# Fitting a helical minibinder to a pseudouridine synthase

The site on this Bacillota pseudouridine synthase posed a problem of mixed chemistry. Its β strands exposed aromatic and aliphatic side chains among charged ones, beside a loop that offered bare backbone. A binder had to cover the nonpolar surface while accommodating the polar groups around it.

Target sequence: MERLQKVIAASGYTSRRKAEELIKQGKVAVNGIVVTELGTKVSKKDTITVNGQAIKKEEHEYYLFYKPKQVITSMHDEKGRKTVADYFTDVDKRVYPVGRLDWDTTGALIMTNDGEFANLMMHPSSHLPKIYYASLDGILLQREKRELEKGIYLDGVKTLPCEIVIRGVDEEHKTTMIAIRLIEGKNRQIKKMFEAVGHPVKRLHRLAIGDIEVTGLAPGEYRPLKIKEVRVLRAKALENKQKQAKAKKQNKKKYQAKKKISA

Starting binder sequence: ERLRRRIRRLLRFRALARRLFRRFLRNGRPRAQFRAFRRLFFRALAIYRLNRNDSRIERAFGRFYEAFIFFELWFDDRLEEEER

This is the structural model for those sequences.
């Protein structure tokens, strides 16, 4: 059983927010009965009409997109700039990006019409590894590299451990090229990390999300994800989310026990 | 045999890409080196796409791909510095 607005959005008729508006307006019926409650759940056997038109639940699709530079991660831009949507005009289903890459960042971006999968992938506790290539301003010192790998404080919160490999140095232009593997993806985290140690990121490329690499694609190309690729991503994200939930419960118990003793 | 030749070609392309990358690091001619590298990239990509189920092809192309990405990042940096 799934929520009505989710099923309407999954059919490709409209977005989830617009589906919610249509439900509230009394434009949606389930088995011929008008429904206005957003908590309504439906099965595959239920007949859903929107403005009197029957909708069909669409099959879920998953794509790996090599986002080129100078492309906005959104479905619409009021200024008319290039968006990721412009690369999916030959796909008849409404797919949208999972997460975001900055305008000038390139590389791996998943596109899907599966909202549950998208939410799972974007969840802070999913801890899917991501591999990036970056160019840095200046020469990254081994001491700075080790400091970043152990974790640093950004706005009072310590970053998780990561792995950094120096891939090249240009002494004349004072530029360092690195590969970095992260299991978290807080807003602009890589850029904030390197800025904090005095080596701002000049260019950024996301090579991989989990085991899924853009290797074999040219910029602006996309491919469907294989069923196995989707299953592995989903399974890993669910496992990590469960691990984080258990760890939070145990830390909460330890904190409460420690507070009781000291009191 | 045919597959072995393709693997050897990818390895030679990777070696050439690394030489172009090293020349770029030494203040080579970035536009000319980028054009040469783009030609190698599409030739290597064509080999990869015809043989992508072979693990040796995937490893050889993957190493070439890494070189391509870093070269592209370096090229973009140089172009923006010139515009300033």
């Amino acid at each position: 059983m799934e929520r009505l607005q989710k099923v309407i959005a999954a059919s490709g008729y409209t977005s989830r927010r617009k589906a919610e508006e249509l439900i509230k307006q009394g434009k949606v019926a389930v088995n011929g009965i008008v429904v206005t409650e957003l908590g309504t759940k439906v099965s595959k056997k239920d007949t859903i009409t929107v403005n009197g038109q029957a909708i069909k639940k669409e099959e879920h699709e998953y794509y790996l997109f090599y986002k080129p530079k100078q492309v906005i991660t959104s479905m619409h831009d009021e200024k008319g700039r290039k968006t990721v949507a412009d690369y999916f005009t030959d796909v008849d289903k409404r797919v949208y990006p999972v997460g975001r890459l900055d305008w000038d960042t390139t590389g791996a971006l998943i596109m899907t019409n599966d909202g549950e999968f998208a939410n799972l992938m974007m969840h802070p506790s999913s801890h899917l590894p991501k591999i990036y290539y970056a160019s840095l301003d200046g020469i990254l010192l081994q001491r700075e590299k080790r400091e970043l790998e152990k974790g640093i404080y950004l706005d009072g919160v310590k970053t998780l451990p990561c792995e950094i490999v120096i891939r090249g140095v240009d002494e004349e232009h004072k530029t360092t090229m690195i590969a970095i593997r992260l299991i978290e993806g807080k807003n602009r985290q890589i850029k904030k990390m390197f800025e904090a140690v005095g080596h701002p990121v000049k260019r950024l490329h996301r090579l991989a999300i989990g085991d899924i690499e853009v290797t074999g694609l040219a910029p602006g190309e996309y491919r469907p994800l294989k069923i196995k690729e989707v299953r592995v991503l989903r399974a890993k994200a669910l496992e990590n989310k469960q691990k984080q939930a258990k760890a939070k419960k145990q830390n909460k118990k330890k904190y409460q026990a420690k507070k009781k003793i000291s009191a | 045999e045919r597959l072995r030749r393709r693997i050897r070609r990818l390895l030679r392309f990777r070696a050439l890409a690394r030489r172009l990358f090293r020349r770029f690091l030494r203040n080579g001619r970035p536009r000319a080196q980028f054009r040469a590298f783009r030609r190698l990239f599409f030739r290597a990509l064509a080999i990869y796409r015809l043989n992508r189920n072979d693990s040796r092809i995937e490893r050889a192309f993957g190493r070439f791909y890494e070189a391509f990405i870093f070269f592209e990042l370096w090229f973009d940096d140089r172009l923006e510095e010139e515009e300033r």

Nothing here was measured: the structures were modelled, and every effect on binding came from a computed assessment of the predicted interface. Each trial edited the binder and was compared with the parent sequence, the best design up to that point. Helix 4 of the 84-residue binder lay across the target's strands, and helix 2 met the loop around target Gly216.

## Trial 1: p.Glu66Trp, p.Ile69Tyr, p.Phe70Leu

All three binder residues, in helix 4, rested against target Tyr133. Glu66 also formed a salt bridge with target Arg167, Ile69 touched target His205, and Phe70 reached target Arg167, Met177 and Ile178.

Predicted affinity decreased sharply. The model could not place the binder reliably, so the new contacts were unknown. Removing a charge pair while reshaping the packing around target Tyr133 may have been too disruptive.

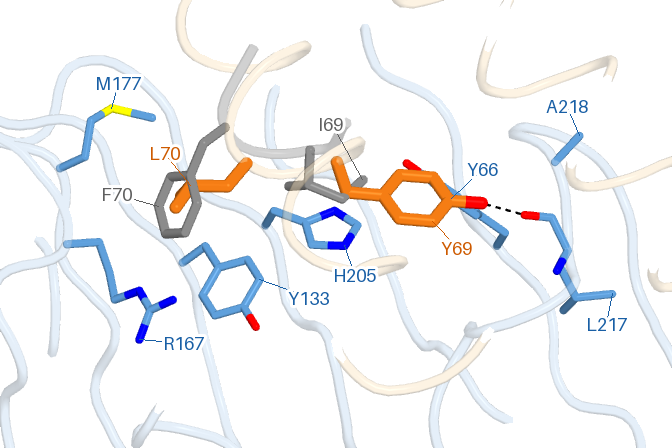
The p.Phe70Leu and p.Ile69Tyr edits near target Tyr133, Met177 and His205, with old side chains gray, new ones orange and target residues blue. The close-ups each come from a single predicted structure, whose polar contacts are dashed; the description keeps to bonds found in a majority of the models.

## Trial 2: p.Leu25Tyr, p.Arg49Gln, p.Arg78Glu

Binder Leu25, in helix 1, grazed target Asp170. Arg49, in helix 2, hydrogen-bonded to the target Gly216 backbone and paired with target Glu221. Arg78, in helix 4, leaned on target His173.

The calculation strongly disfavored this set. Gln49 and Glu78 only brushed their former partners, and Tyr25 made no lasting contact. Neutral glutamine cannot form a salt bridge, which plausibly contributed.

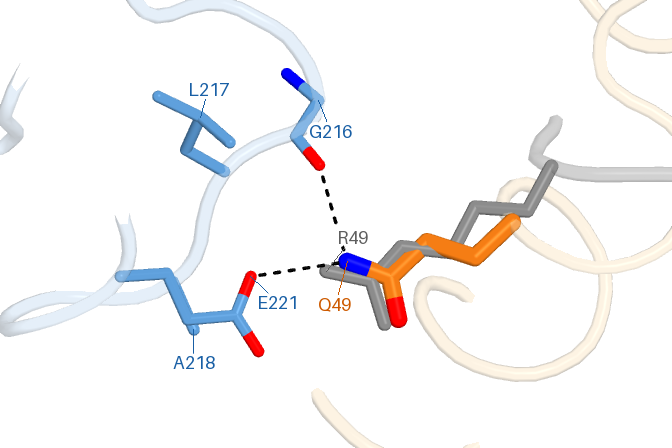
The p.Arg49Gln edit beside target Gly216 and Glu221.

## Trial 3: p.Leu45Gln, p.Glu66Ile, p.Glu72Lys

Binder Leu45, in helix 2, covered target Gly216. Glu66 met target Tyr133 and Arg167, while Glu72, also in helix 4, skimmed target Tyr66.

The variant was predicted to bind far worse, and no dependable binding arrangement emerged. It had given up both a nonpolar contact and a charge pair, and either could have mattered.

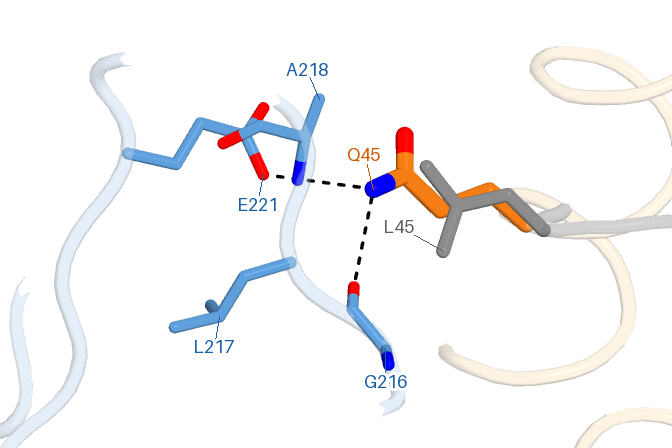
The p.Leu45Gln edit near target Gly216, Leu217 and Ala218.

## Trial 4: p.Leu25Gln, p.Phe41Tyr, p.Glu80Gln

Binder Leu25 lightly touched target Asp170, as Phe41 in helix 2 did target Leu217 and Ala218. Glu80, late in helix 4, paired with target Arg203.

Predicted affinity was lower. All three new side chains made only glancing contacts, and binder Tyr65 lost target Val214. Neutralizing Glu80 was a likely cost, even though binder Asp76 picked up a salt bridge to target Arg203.

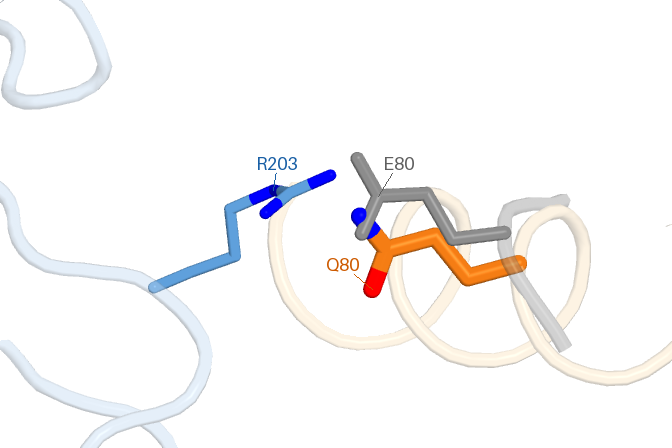
The p.Glu80Gln edit opposite target Arg203.

## Trial 5: p.Glu66Pro, p.Asp76Glu

Binder Glu66 and Asp76, both in helix 4, formed salt bridges with target Arg167 and Lys69, respectively.

These edits were predicted to diminish binding. Glu76 bridged both target Lys69 and Arg203, but Pro66 kept only the contact with target Tyr133, and binder Arg49 lost its backbone hydrogen bond. Proline was the likelier culprit, since it carries no charge and can strain a helix.

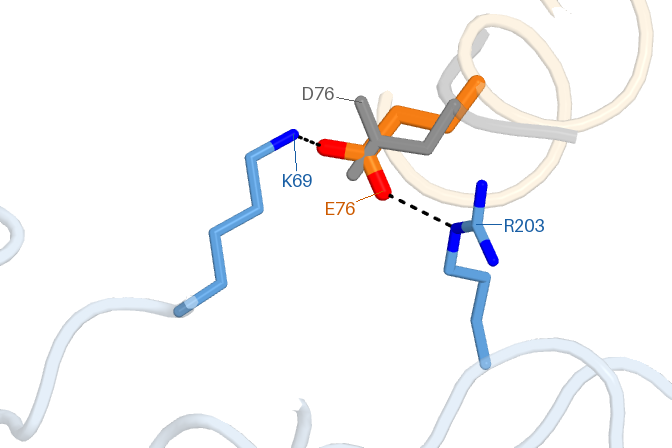
The p.Asp76Glu edit with target Lys69 and Arg203.

## Trial 6: p.Ile69Ser, p.Asp76Tyr

Binder Ile69 sat against target Tyr133 and His205, and Asp76 paired with target Lys69.

The pair was disfavored by the calculation. Ser69 no longer reached target His205, and binder Glu66 slipped off target Tyr133. Tyr76 lay against target Lys69 and Arg203 without balancing their charge. Lost nonpolar bulk and a lost salt bridge probably both counted.

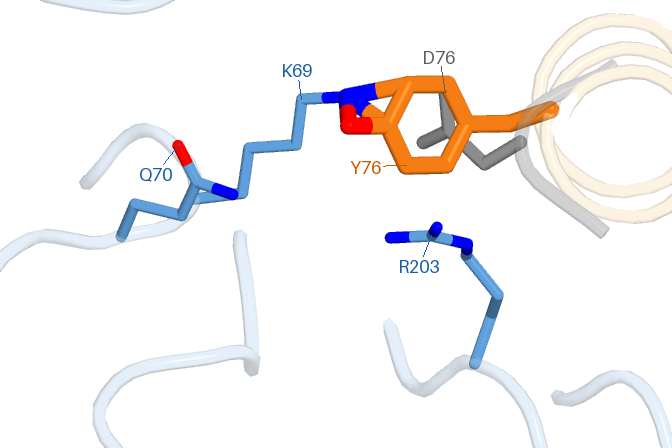
The p.Asp76Tyr edit near target Lys69, Gln70 and Arg203.

## Trial 7: p.Ile69Arg, p.Glu80His

Binder Ile69 supplied a nonpolar surface to target Tyr133 and His205, while Glu80 offered a negative charge to target Arg203.

Predicted affinity decreased greatly. Yet Arg69 kept those neighbors and hydrogen-bonded to target Tyr66, and His80 hydrogen-bonded to target Arg203. The new bonds may not have repaid the cost of confining a charge among rings and giving up a salt bridge.

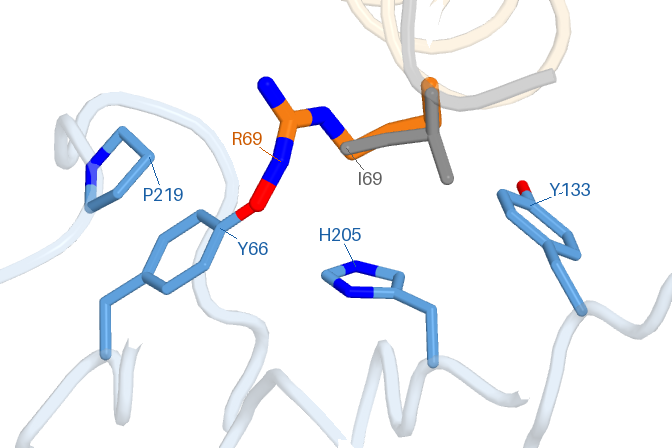
The p.Ile69Arg edit among target Tyr66, Tyr133 and His205.

## Trial 8: p.Tyr65His, p.Phe70Met, p.Arg78Asn

Binder Tyr65, in helix 4, contacted target Tyr66, Leu207, Val214 and Thr215. Phe70 spanned target Tyr133, Arg167, Met177 and Ile178, and Arg78 touched target His173.

The design was predicted to bind worse. His65 retained only target Thr215, Met70 kept only target Arg167 and Met177, and Asn78 had no stable partner. Binder Glu66 gained a hydrogen bond to target Tyr133, apparently too little to offset the thinner packing. No edit could be singled out.

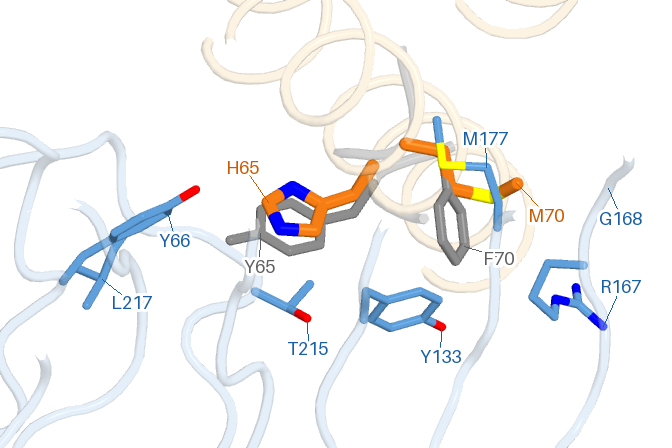
The p.Tyr65His and p.Phe70Met edits near target Tyr133, Met177 and Thr215.

## Trial 9: p.Arg49Asn, p.Tyr65Thr, p.Ile69His

Binder Arg49 engaged target Gly216 and Glu221, Tyr65 lay between target Tyr66 and Thr215, and Ile69 met target Tyr133 and His205.

Predicted affinity was much lower, and the binder's position became uncertain. Losing a charge, a large ring and an aliphatic contact together may have loosened both helices.

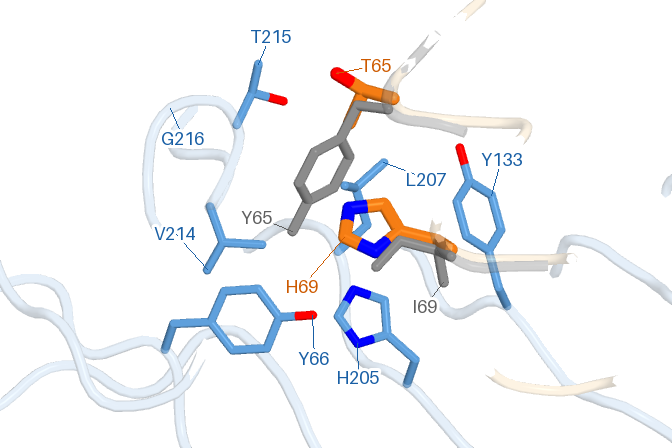
The p.Ile69His and p.Tyr65Thr edits near target Tyr66, His205 and Thr215.

## Trial 10: p.Phe68Tyr, p.Leu73Phe, p.Asp77Leu

In binder helix 4, Phe68 had no consistent target contact. Leu73 touched target Tyr133, Ala134 and Arg203, while Asp77 hydrogen-bonded to target Ser135 and rested on target Lys202.

The calculation favored this combination, which became the parent sequence. Phe73 kept the leucine's contacts and extended to target Ser135, Met177, Leu204 and His205. Leu77 stayed against target Lys202 without the hydrogen bond, and Tyr68 remained unengaged. Binder Tyr65 gained target Tyr133 and His205, while binder Glu81 lost its salt bridge to target Lys202. Fuller coverage of the strands by Phe73 was a plausible explanation, though it was never tested alone.

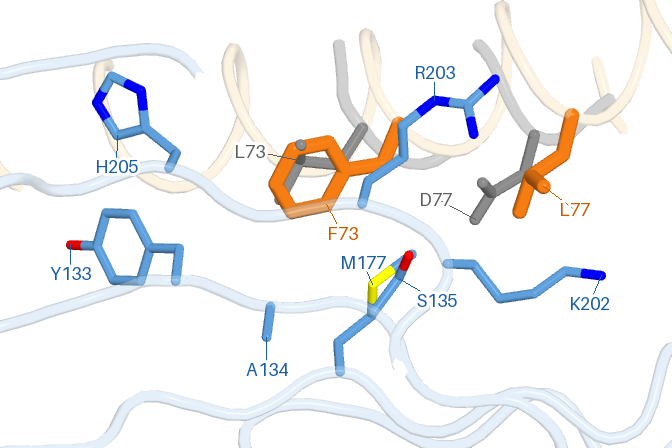
The p.Leu73Phe and p.Asp77Leu edits over target Tyr133, Ser135, Met177 and Lys202.

## Trial 11: p.Leu45Phe, p.Glu72Asp

Binder Leu45 lay against target Gly216, and Glu72 now just reached target Lys69.

Predicted affinity decreased. Phe45 spread onto target Leu217 and Ala218, and Asp72 formed a salt bridge with target Lys69. However, binder Phe42 lost target Ala218, and binder Arg49 lost its hydrogen bond to target Gly216. The larger ring may have displaced its neighbors from the loop.

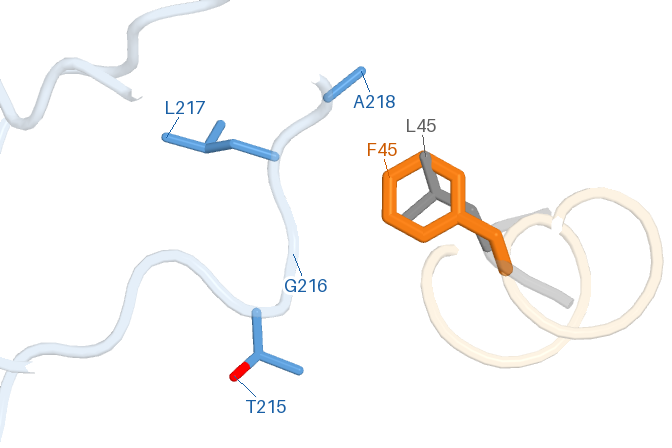
The p.Leu45Phe edit along target Gly216, Leu217 and Ala218.

## Trial 12: p.Tyr65Glu, p.Phe70Trp

Binder Tyr65 touched target Tyr66, Tyr133, Leu207 and Thr215 and hydrogen-bonded to target His205. Phe70 covered target Tyr133, Arg167 and Met177.

The result was predicted to bind worse. Glu65 held only target Thr215, with a hydrogen bond. Trp70 gained no partners, and binder Trp74 lost target His173. Stripping the ring from position 65 seemed the clearest cost.

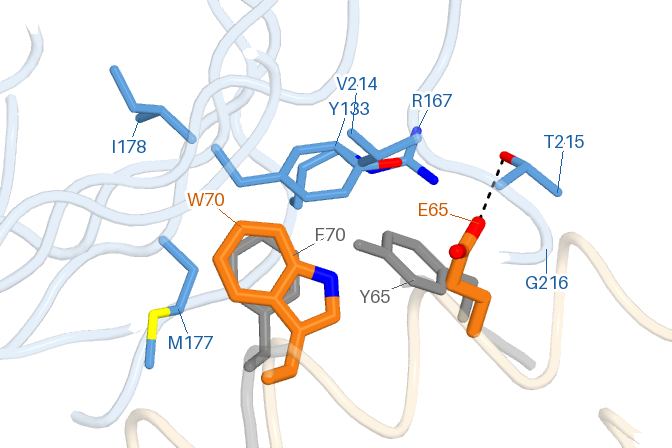
The p.Tyr65Glu and p.Phe70Trp edits near target Tyr133, Met177 and Thr215.

## Trial 13: p.Leu45Ala, p.Glu66Arg

Binder Leu45 covered target Gly216, while Glu66 touched target Tyr133 and paired with target Arg167.

This pair was predicted to diminish binding severely. Ala45 fell out of contact. Arg66 still touched target Tyr133 but placed a positive charge beside target Arg167, and binder Arg52 approached target Arg223. Repulsion probably compounded the lost packing.

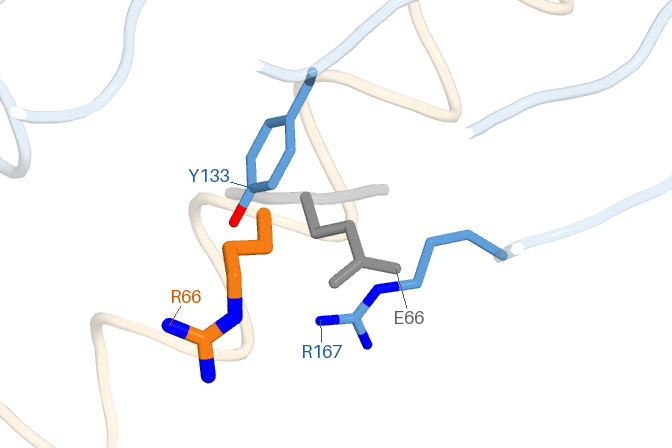
The p.Glu66Arg edit facing target Tyr133 and Arg167.

## Trial 14: p.Leu25Met, p.Trp74Tyr

Binder Leu25 skimmed target Asp170 and His173. Trp74, in helix 4, contacted both, along with target Thr175 and Met177.

Predicted affinity increased, and both edits were carried forward. Met25 settled against target Asp170, and Tyr74 kept target Asp170 and Met177. Binder Arg78 and Glu81 gained hydrogen bonds to target His173, although binder Arg52 neared the like-charged target Arg223. The smaller ring may have made room for these hydrogen bonds, but the methionine could also have contributed.

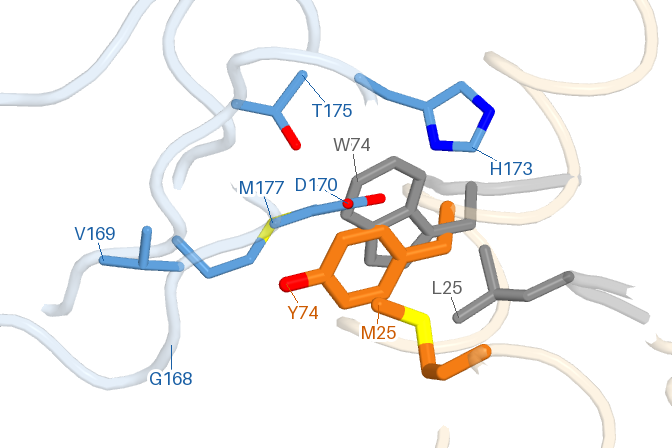
The p.Trp74Tyr and p.Leu25Met edits near target Asp170, His173 and Met177.

## Trial 15: p.Arg49Trp, p.Phe70Tyr

Binder Arg49 bonded to the target Gly216 backbone and paired with target Glu221. Phe70 rested on target Tyr133, Arg167 and Met177.

The edits were heavily disfavored by the calculation. Trp49 preserved the hydrogen bond but not the salt bridge, and binder Met25 left target Asp170. Tyr70 kept its packing and added a hydrogen bond to the target Ile178 backbone. The missing charge at position 49 was a likely cause, although a buried hydroxyl might also have been costly.

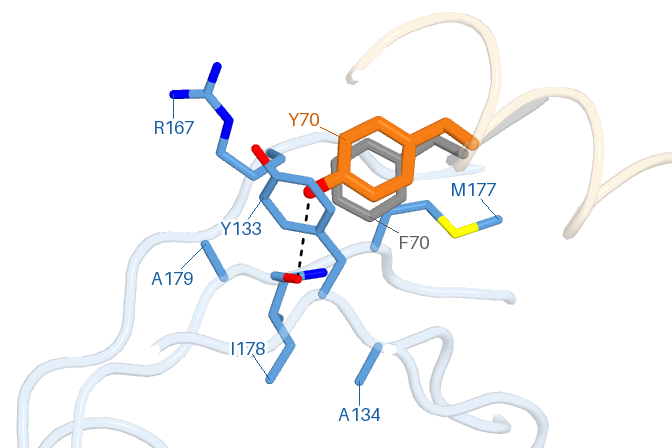
The p.Phe70Tyr edit among target Tyr133, Arg167, Met177 and Ile178.

## Trial 16: p.Arg49Lys, p.Tyr65His

Binder Arg49 held target Gly216 and Glu221. Tyr65 hydrogen-bonded to target His205 amid target Tyr66, Tyr133, Leu207 and Thr215.

Together these edits were predicted to boost binding, and they entered the parent sequence. Lys49 kept the salt bridge, while binder Arg52 took over the hydrogen bond to target Gly216. His65 bonded to target His205 and touched target Tyr66, Val214 and Thr215. Binder Phe42 and Leu45 gained target Pro219 and Ala218, respectively, while Tyr74 lost target Asp170. Shorter side chains may have let helix 2 settle against the loop. His65 had also appeared in the disfavored trial 8, so its value may have depended on the accompanying residues.

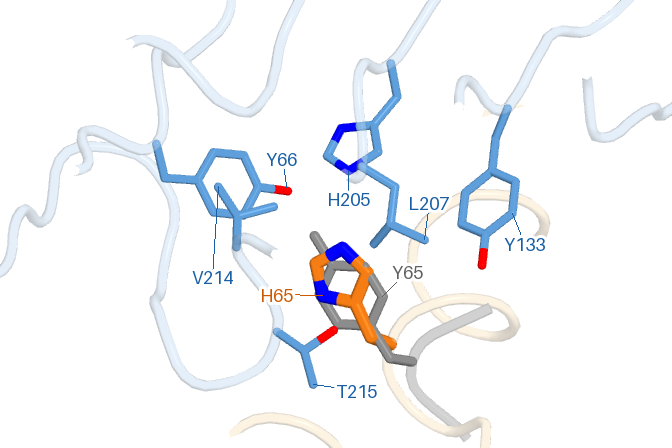
The p.Tyr65His edit near target Tyr66, His205, Val214 and Thr215.

## Trial 17: p.Ala17Gly, p.Asp76Glu

Binder Ala17, in helix 1, had no persistent target contact. Asp76 now paired with both target Lys69 and Arg203.

Predicted affinity was essentially unchanged, and the parent sequence was retained. Gly17 remained unengaged, and Glu76 kept both salt bridges. Either acid apparently sufficed, which reinforced the suspicion of proline in trial 5.

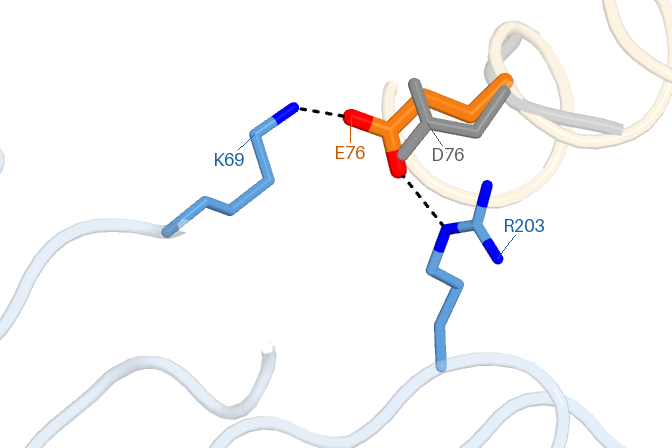
The p.Asp76Glu edit alongside target Lys69 and Arg203.

## The resulting design

The best design came from trial 16 and carried p.Leu25Met, p.Arg49Lys, p.Tyr65His, p.Phe68Tyr, p.Leu73Phe, p.Trp74Tyr and p.Asp77Leu. Its interface was modelled with confidence, and its predicted affinity was far higher than the starting binder's.

Final binder sequence: ERLRRRIRRLLRFRALARRLFRRFMRNGRPRAQFRAFRRLFFRALAIYKLNRNDSRIERAFGRFHEAYIFFEFYFDLRLEEEER

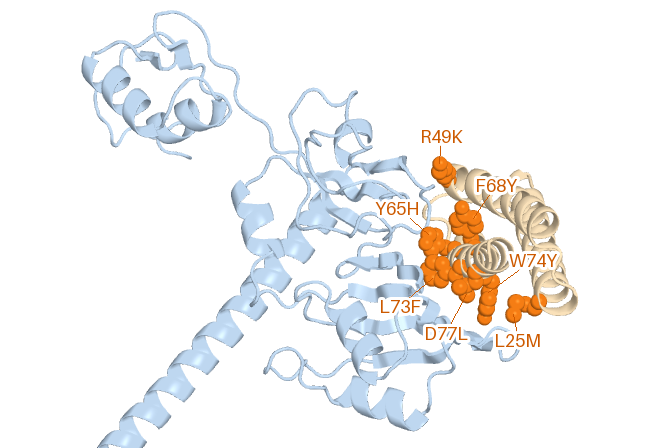
The final complex, with the target pale blue, the binder pale orange and side chains that differ from the start as orange spheres.

## What this target wanted from a binder

Because edits always came in groups, these preferences were inferences. Over the strands, the predictions favored a nonpolar core of binder Ile69, Phe70 and Phe73 around target Tyr133, Met177 and His205. They favored flanking it with modest rings able to hydrogen-bond, binder His65 and Tyr74. At the target's Gly216 loop, they favored a medium-sized aliphatic residue, binder Leu45.

Around this core, the predictions favored complementary charges: an acid at binder position 66 for target Arg167, acids at 76 and 80 for target Lys69 and Arg203, and a base at 49 for target Glu221. Binder Arg78 was retained beside target Asp170 and His173.

Every variant that removed the charge at binder position 49, 66, 76 or 80, made position 69 polar, or replaced Leu45 or Phe70 was disfavored. Extra contacts were no guarantee of higher predicted affinity, particularly when they came at the expense of a salt bridge or a neighbor's packing.